The binder covers a greasy, mostly aromatic patch on the target, the ribosomal silencing factor RsfS from Coxiellaceae. Strand residues W77, L79, I37 and I86 form its floor, with E70 and H88 adding polar spots. Along one side run helix residues D93, V94, F97, Y98, L100, L103 and W104, and a loop from T27 to A34 borders another. The structures and the verdicts on binding alike are computed: they reflect how good the interface is predicted to be, and no experiment stands behind them.

The target sequence: MMSNALVKIIINTMRKHDGLRINNFNTTILSTLADYIIICSAVSERHASTLANKIVWQMKQCGTLCFSVEGNAKSGWILIDFLDIIVHIMLPDVRNFYNLEELWSM

The binder is a nanobody, numbered sequentially along the chain shown rather than by an antibody scheme. The starting sequence: QVQLQESGGGLVQAGGSLRLSCKASGITSPIAISTWYRQAPGKERELVALIVARTLKKTVDSVKGRFTISRDNVQNTVYLEMNNLKPEDTAVYYCNARTFEGRRQYWGQGTQVTVSS

A model of the two together, with the target as the first chain:
């Protein structure tokens, strides 16, 4: 399955499970490995965990296993590495503090 | 506590190469983002390169094709490979780390890079 189709599946999963402020970025000129970054906000630690689990499960059904899951719901920042696609799930205050989107836009 | 130590700076002639290292110690939470900045005298500190976890790398346009960022997760060390150095690359280079936990970032002390013509 092509990376852009997998991106759509991830975004649809985020929408289905009430992920907020969903953004994605094409990073093919920035990265040696990843082609896309997808970010959304979760309203709570439990919501972040649910989003992460639903995304990992849905991608597994599409034949794509994650390489790693870093961070955790308690920290307010979960990073799911699908190699070609990196997914960030962040609580709003954590997302605002680190301001990752601004770093990538520079 | 977390400490970052830069090394590898020095004096080099234009066209030369240097490899900067940023070693992290005292890590209690995995590092999510490592960043290199530089600051020339009288100028604002500017982003040079970043790496997210181990997969996403970015360099700014002024150093694209000349500088490469990489990370050794076993050594907890981030590198900046600088090739084809130019006098305008002269600056103090700083590394920065942002961890997943603690809503914290950490700065190194800086290492001087001087490129002579």
């Amino acid at each position: 399955m092509m990376s852009n189709a997998l991106v759509k599946i991830i975004i649809n999963t985020m929408r289905k499970h009430d992920g907020l402020r969903i953004n994605n970025f094409n990073t093919t000129i920035l990265s040696t490995l990843a082609d896309y970054i997808i970010i959304c906000s979760a309203v709570s630690e439990r919501h972040a965990s649910t989003l992460a689990n639903k995304i990992v499960w849905q991608m597994k059904q599409c034949g794509t296993l994650c390489f790693s899951v870093e961070g955790n719901a308690k920290s307010g920042w979960i990073l799911i590495d699908f190699l070609d696609i990196i997914v960030h799930i962040m609580l709003p205050d954590v997302r605002n503090f680190y301001n990752l989107e601004e770093l990538w836009s520079m | 506590q977390v400490q970052l130590q830069e090394s590898g700076g020095g004096l080099v002639q234009a066209g030369g190469s240097l490899r900067l290292s940023c070693k992290a110690s005292g890590i209690t939470s995995p590092i999510a983002i490592s960043t290199w900045y530089r600051q020339a005298p009288g100028k604002e500190r500017e982003l040079v390169a970043l790496i997210v976890a181990r997969t996403l790398k970015k360099t700014v346009d002024s150093v694209k094709g000349r500088f490469t960022i990489s990370r050794d997760n076993v050594q907890n060390t981030v590198y900046l490979e600088m090739n084809n150095l130019k006098p305008e690359d002269t600056a103090v280079y700083y590394c920065n780390a942002r961890t997943f936990e603690g809503r914290r970032q950490y700065w190194g002390q800086g290492t001087q890079v001087t490129v002579s013509s």

In the starting model, CDR1 of the binder sat over W77, CDR2 reached W104 and the L30 loop, and CDR3 laid F100 on the strands and R103 beside D93. This design was the first parent.

The first mutant combined I33N in CDR1 with T99D in CDR3. Predicted affinity fell sharply, and the parent stayed. I33 had rested on the target's W77, L100 and L103, while the backbone of T99 hydrogen-bonded to Y98. Neither new side chain could be placed reliably. Polar asparagine probably suited that greasy trio poorly, but the two substitutions were not separated.

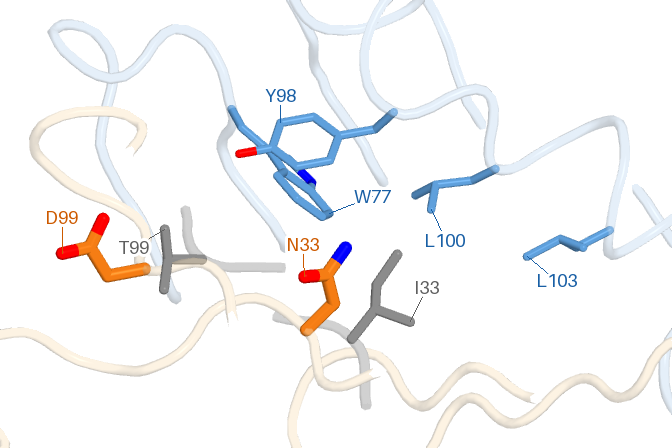
I33N and T99D near target residues W77, Y98, L100 and L103, with old side chains in gray, new ones in orange and the target in blue. Dashes in these pictures mark polar contacts in a single prediction; only those that persist from model to model count as bonds in the text.

Next came R103F, in CDR3. Predicted affinity was essentially unchanged, so the parent kept its arginine. R103 had formed a salt bridge with the target's D93 and touched V94 and F97. F103 gave up the charge pairing but still lay against all three, and its backbone gained a hydrogen bond to Y98. Aromatic contact may have made up for the lost charge.

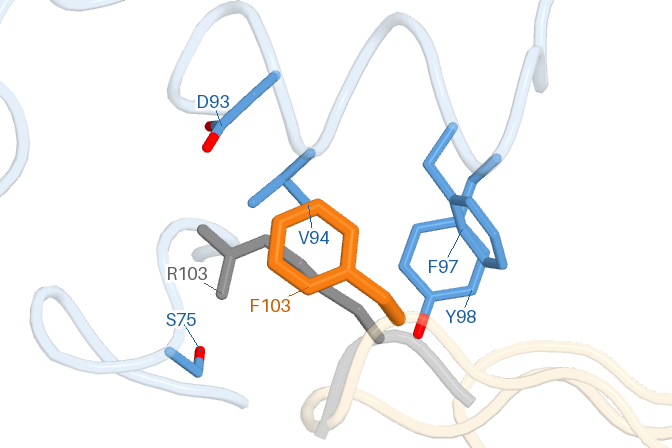
R103F beside target residues S75, D93, V94, F97 and Y98.

F100R changed the CDR3 residue that lay over the strands. Its predicted affinity dropped steeply, and the parent was retained. F100 had covered E70, G71, W77 and L79 of the target; the arginine had no dependable position in the model. A charged side chain was probably a poor replacement on this largely nonpolar surface, even with acidic E70 nearby.

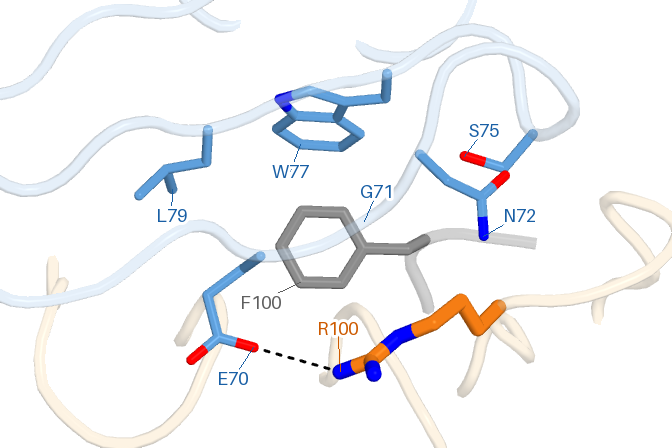
F100R over target residues E70, G71, N72, S75, W77 and L79.

The following mutant paired I33L in CDR1 with R103S in CDR3. Predicted affinity declined, and neither substitution was kept. The parent's I33 contacts with W77, L100 and L103 and its R103 salt bridge with D93 were no longer confidently modelled. Serine is too short and uncharged to stand in for arginine, which may account for part of the drop, though I33L could also have contributed.

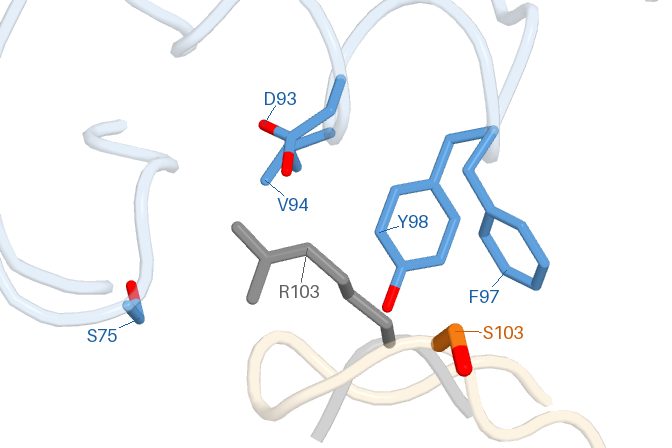
R103S beside target residues S75, D93, V94, F97 and Y98.

R103V and R104K, neighbors in CDR3, were then tried together. This mutant also lost predicted affinity, leaving the parent as it was. R103 had paired with D93, and the backbone of R104 had hydrogen-bonded to Y98; neither replacement was placed with confidence. Valine cannot form a salt bridge, a likely cost here, but the share owed to R104K is unknown.

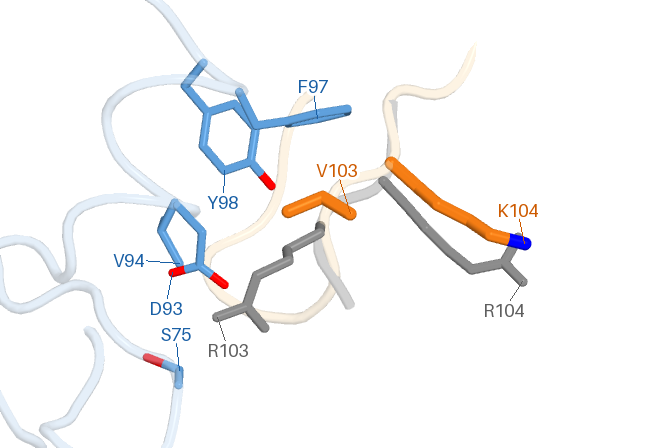
R103V and R104K near target residues S75, D93, V94, F97 and Y98.

In CDR2, R54W was joined with L56I. Predicted affinity went down, and the parent was unchanged. Residue 54 moved from the target's F67 to E70, while residue 56 kept I37 but exchanged W104 for I86. New backbone hydrogen bonds from T55 to T32 and from K57 to S31 appeared, yet the one from R104 to Y98 vanished. The contacts do not settle which change mattered most.

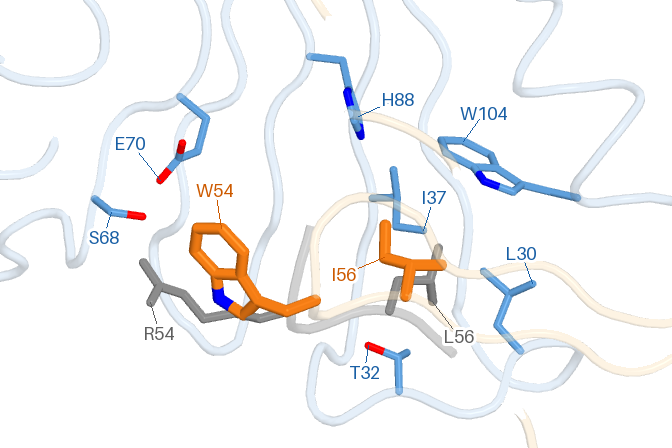
R54W and L56I near target residues L30, T32, I37, S68, E70, H88 and W104.

A32P altered a small CDR1 residue. Predicted affinity rose, and P32 was carried forward in a new parent. Both alanine and proline rested on the target's W77, so the main contact was preserved. Proline offers somewhat more nonpolar surface to that tryptophan, a plausible reason for the gain. Elsewhere, L56 picked up a contact with D35, and R98 one with W77.

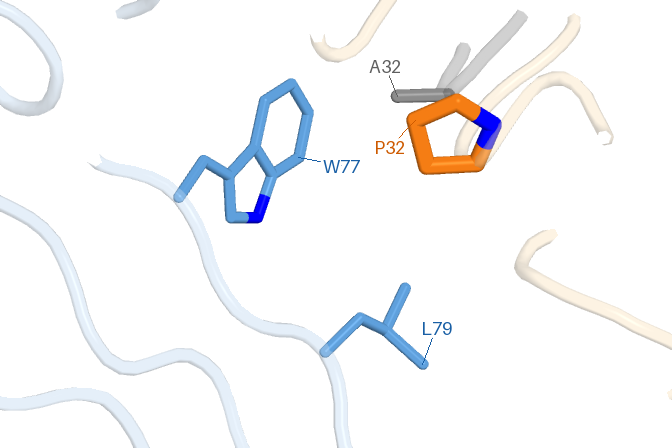
A32P near target residues W77 and L79.

F100K put a different positive charge at the CDR3 position over the strands. The result was a large fall in predicted affinity, so F100 remained. The phenylalanine's contacts with E70, G71, W77 and L79 had no reliable counterpart in the mutant. As with arginine, the charge probably fitted the nonpolar surroundings badly, and nearby E70 did not rescue it.

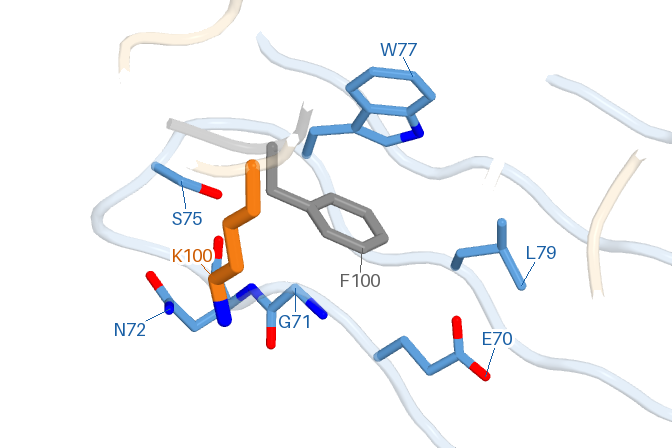
F100K, laid onto the earlier design's pose, near target residues E70, G71, N72, S75, W77 and L79.

The next mutant carried V52E and K57R, both in CDR2. Predicted affinity rose strongly, and both substitutions entered the new parent. V52 had touched I86 and W104 of the target; E52 kept those contacts and added hydrogen bonds to H88 and W104. K57 had made no steady contact, and R57 only grazed L30, S31 and T32. The added polar bonds make E52 the likelier contributor, though the pair was never split. Nearby, A53 gained I86, and R54 gained L83 and a backbone hydrogen bond to D81, while L50 lost W104 and L56 lost D35.

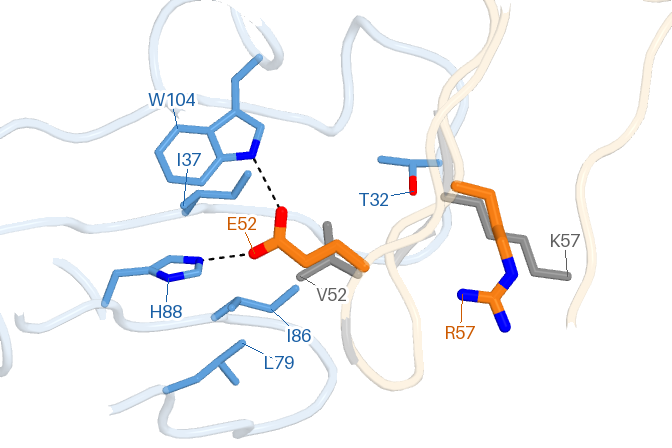
V52E and K57R near target residues T32, I37, L79, I86, H88 and W104.

P32W revisited the CDR1 position facing W77. Predicted affinity collapsed, and the parent kept proline. The tryptophan found no trustworthy placement, whereas P32 had rested neatly on W77. Both are nonpolar, so size is the likelier problem: the space that took alanine and proline may be too tight for so large a ring system.

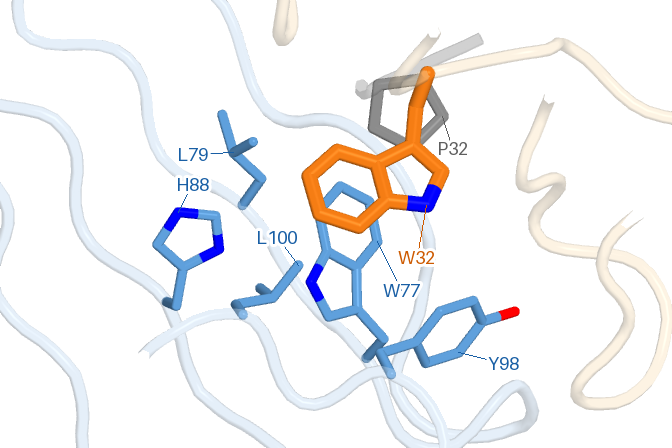
P32W near target residues W77, L79, H88, Y98 and L100.

L56I, in CDR2, was now tested by itself. Predicted affinity barely moved, and the parent kept leucine. L56 had touched T27, A34, I37 and I86 of the target; I56 held on to I86 and met D35. E52 lost its contact with I86, and T55 its contact with A34. The similar size and greasiness of the two side chains may explain why so much reshuffling cost so little.

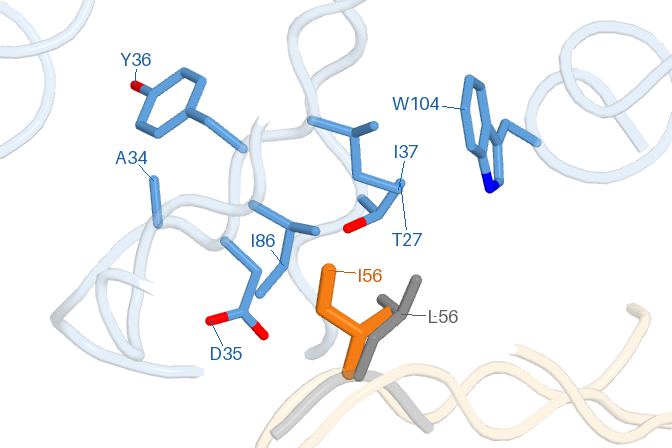
L56I near target residues T27, A34, D35, Y36, I37, I86 and W104.

F100Y kept an aromatic ring in CDR3 but added a hydroxyl. Predicted affinity fell heavily, and the parent stood. Y100 left E70, G71, W77 and L79 and lay against Y98 instead. In CDR2, A53 lost I86, and R54 lost both L83 and its backbone bond to D81. The extra polar group may have been unwelcome against the strands.

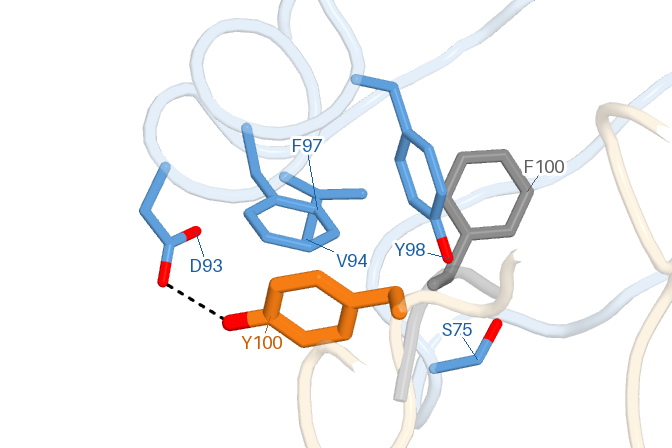
F100Y, with the old binder laid onto the new pose, near target residues S75, D93, V94, F97 and Y98.

T55V in CDR2 was combined with F100E in CDR3. The predicted loss of affinity was large, and neither was adopted. The T55 side chain had hydrogen-bonded to the backbone of the target's L83, which valine cannot do, and F100 had covered the strands. Glutamate there would also bring negative charge close to E70. Neither new residue was modelled confidently, and their effects cannot be separated.

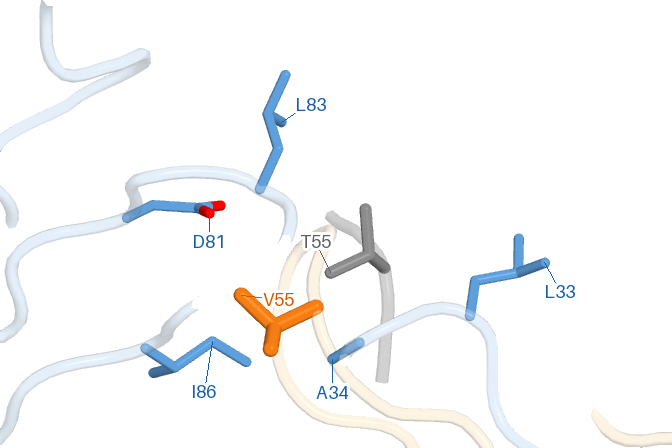
T55V, laid onto the earlier design's pose, near target residues L33, A34, D81, L83 and I86.

L50I and R57H made up another CDR2 mutant. Predicted affinity dropped far below the parent's, so both were discarded. Oddly, the direct contacts looked no poorer: I50 kept L103 and added W104, and H57 reached I29. However, E52 lost I86, and R54 lost L83 and its backbone bond to D81. Those losses may matter, but the contacts do not fully explain so large a fall.

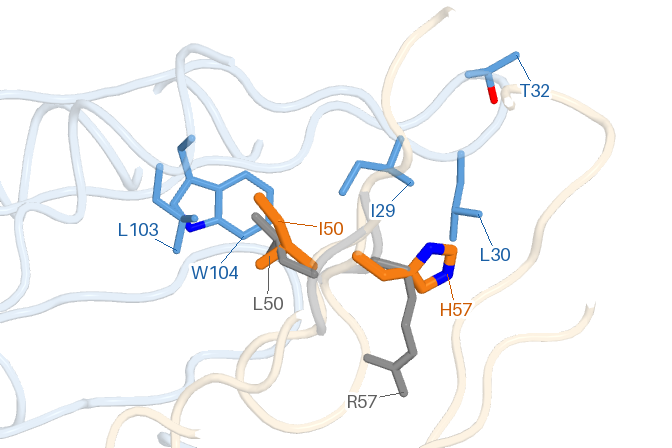
L50I and R57H near target residues I29, L30, T32, L103 and W104.

L56R and R57G changed the same stretch of CDR2. Predicted affinity again plunged, and the parent remained. R56 traded T27, A34, I37 and I86 for L33 alone, and G57 made no steady contact. R54 also lost L83 and its bond to D81. Replacing a greasy side chain with a charged one was probably costly at position 56, though R57G was not ruled out as a cause.

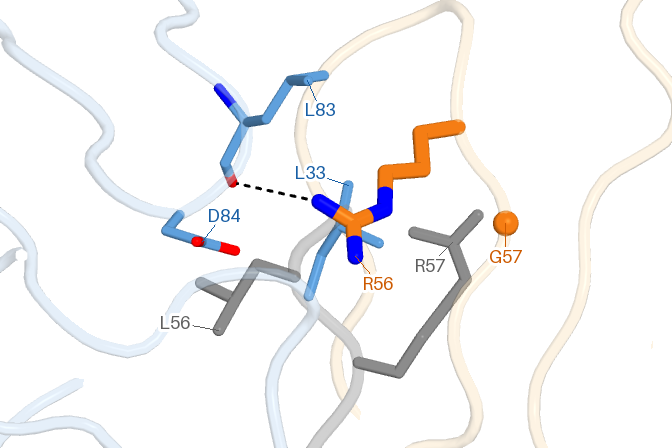
L56R and R57G, with the old binder laid onto the new pose, near target residues L33, L83 and D84.

F100G removed the CDR3 side chain altogether. Predicted affinity fell sharply, and F100 stayed. The glycine's backbone hydrogen-bonded to Y98, and I33 and E52 gained contacts with L103 and H88, but nothing replaced the ring over W77 and L79. The loss of that nonpolar bulk is the simplest explanation.

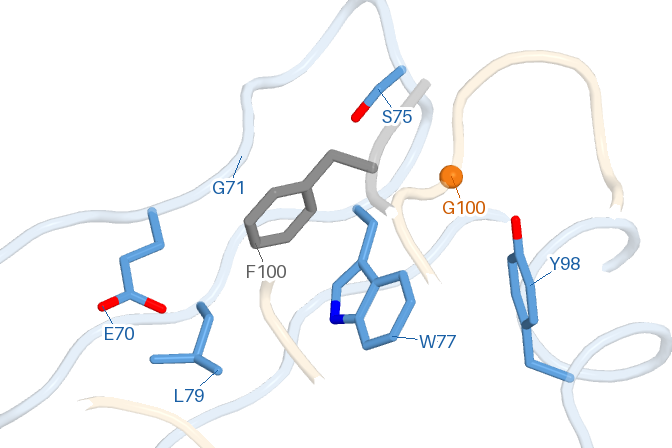
F100G near target residues E70, G71, S75, W77, L79 and Y98.

R103P returned to the CDR3 residue beside D93. Predicted affinity decreased, and arginine was kept. P103 touched only F97, losing the salt bridge with D93 and the contact with V94. A new backbone hydrogen bond from G102 to Y98 did not offset this. Proline is uncharged and lacks the broad aromatic face that phenylalanine had offered here.

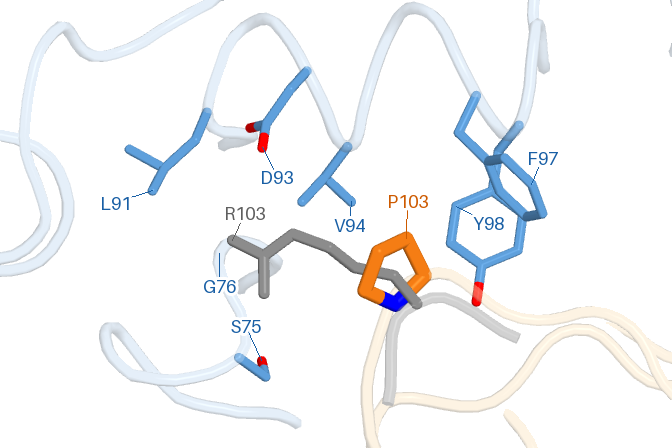
R103P near target residues S75, G76, L91, D93, V94, F97 and Y98.

The best design overall was therefore the parent carrying A32P, V52E and K57R, with predicted affinity far above the starting point: QVQLQESGGGLVQAGGSLRLSCKASGITSPIPISTWYRQAPGKERELVALIEARTLRKTVDSVKGRFTISRDNVQNTVYLEMNNLKPEDTAVYYCNARTFEGRRQYWGQGTQVTVSS

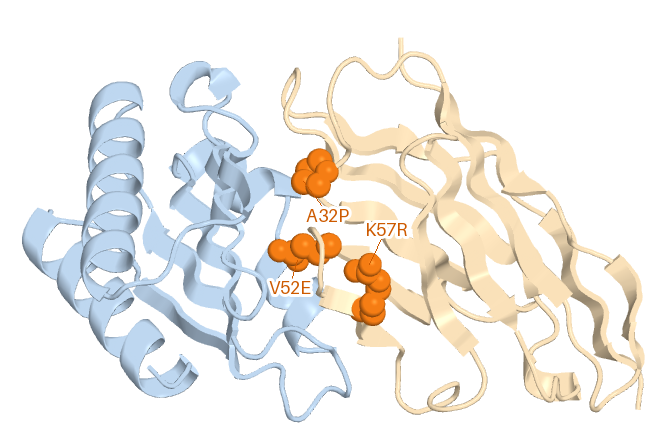
The whole final complex, with the target in pale blue, the binder in pale orange and the side chains that differ from the start as orange spheres.

What does this target want from a binder? Above all, the predictions favor phenylalanine at position 100, over E70, G71, W77 and L79. Arginine, lysine, tyrosine and glycine each failed there alone, so neither charge, an added hydroxyl nor an empty space served. At position 32, facing W77, they favor something small and nonpolar, with proline ahead of alanine and tryptophan far too much.

In CDR2, E52 is worth keeping for its modelled hydrogen bonds to H88 and W104, although its benefit was only seen together with K57R. Position 56 tolerated leucine or isoleucine against I37 and I86; arginine looked unsuitable, with the caveat that R57G came along. T55 appears useful for its bonds to T32 and L83, but its replacement was tested only alongside a damaging change at F100.

Beside D93, V94 and F97, position 103 seems to want either arginine's charge or phenylalanine's aromatic bulk. Proline did worse alone, and serine and valine did worse in company. I33, over W77 and L100, is best left alone for now, since both of its replacements came in losing pairs. The broad lesson is to match the greasy strands with well-sized nonpolar side chains, and to spend charge and hydrogen bonds at the edges, where D93 and H88 can answer them.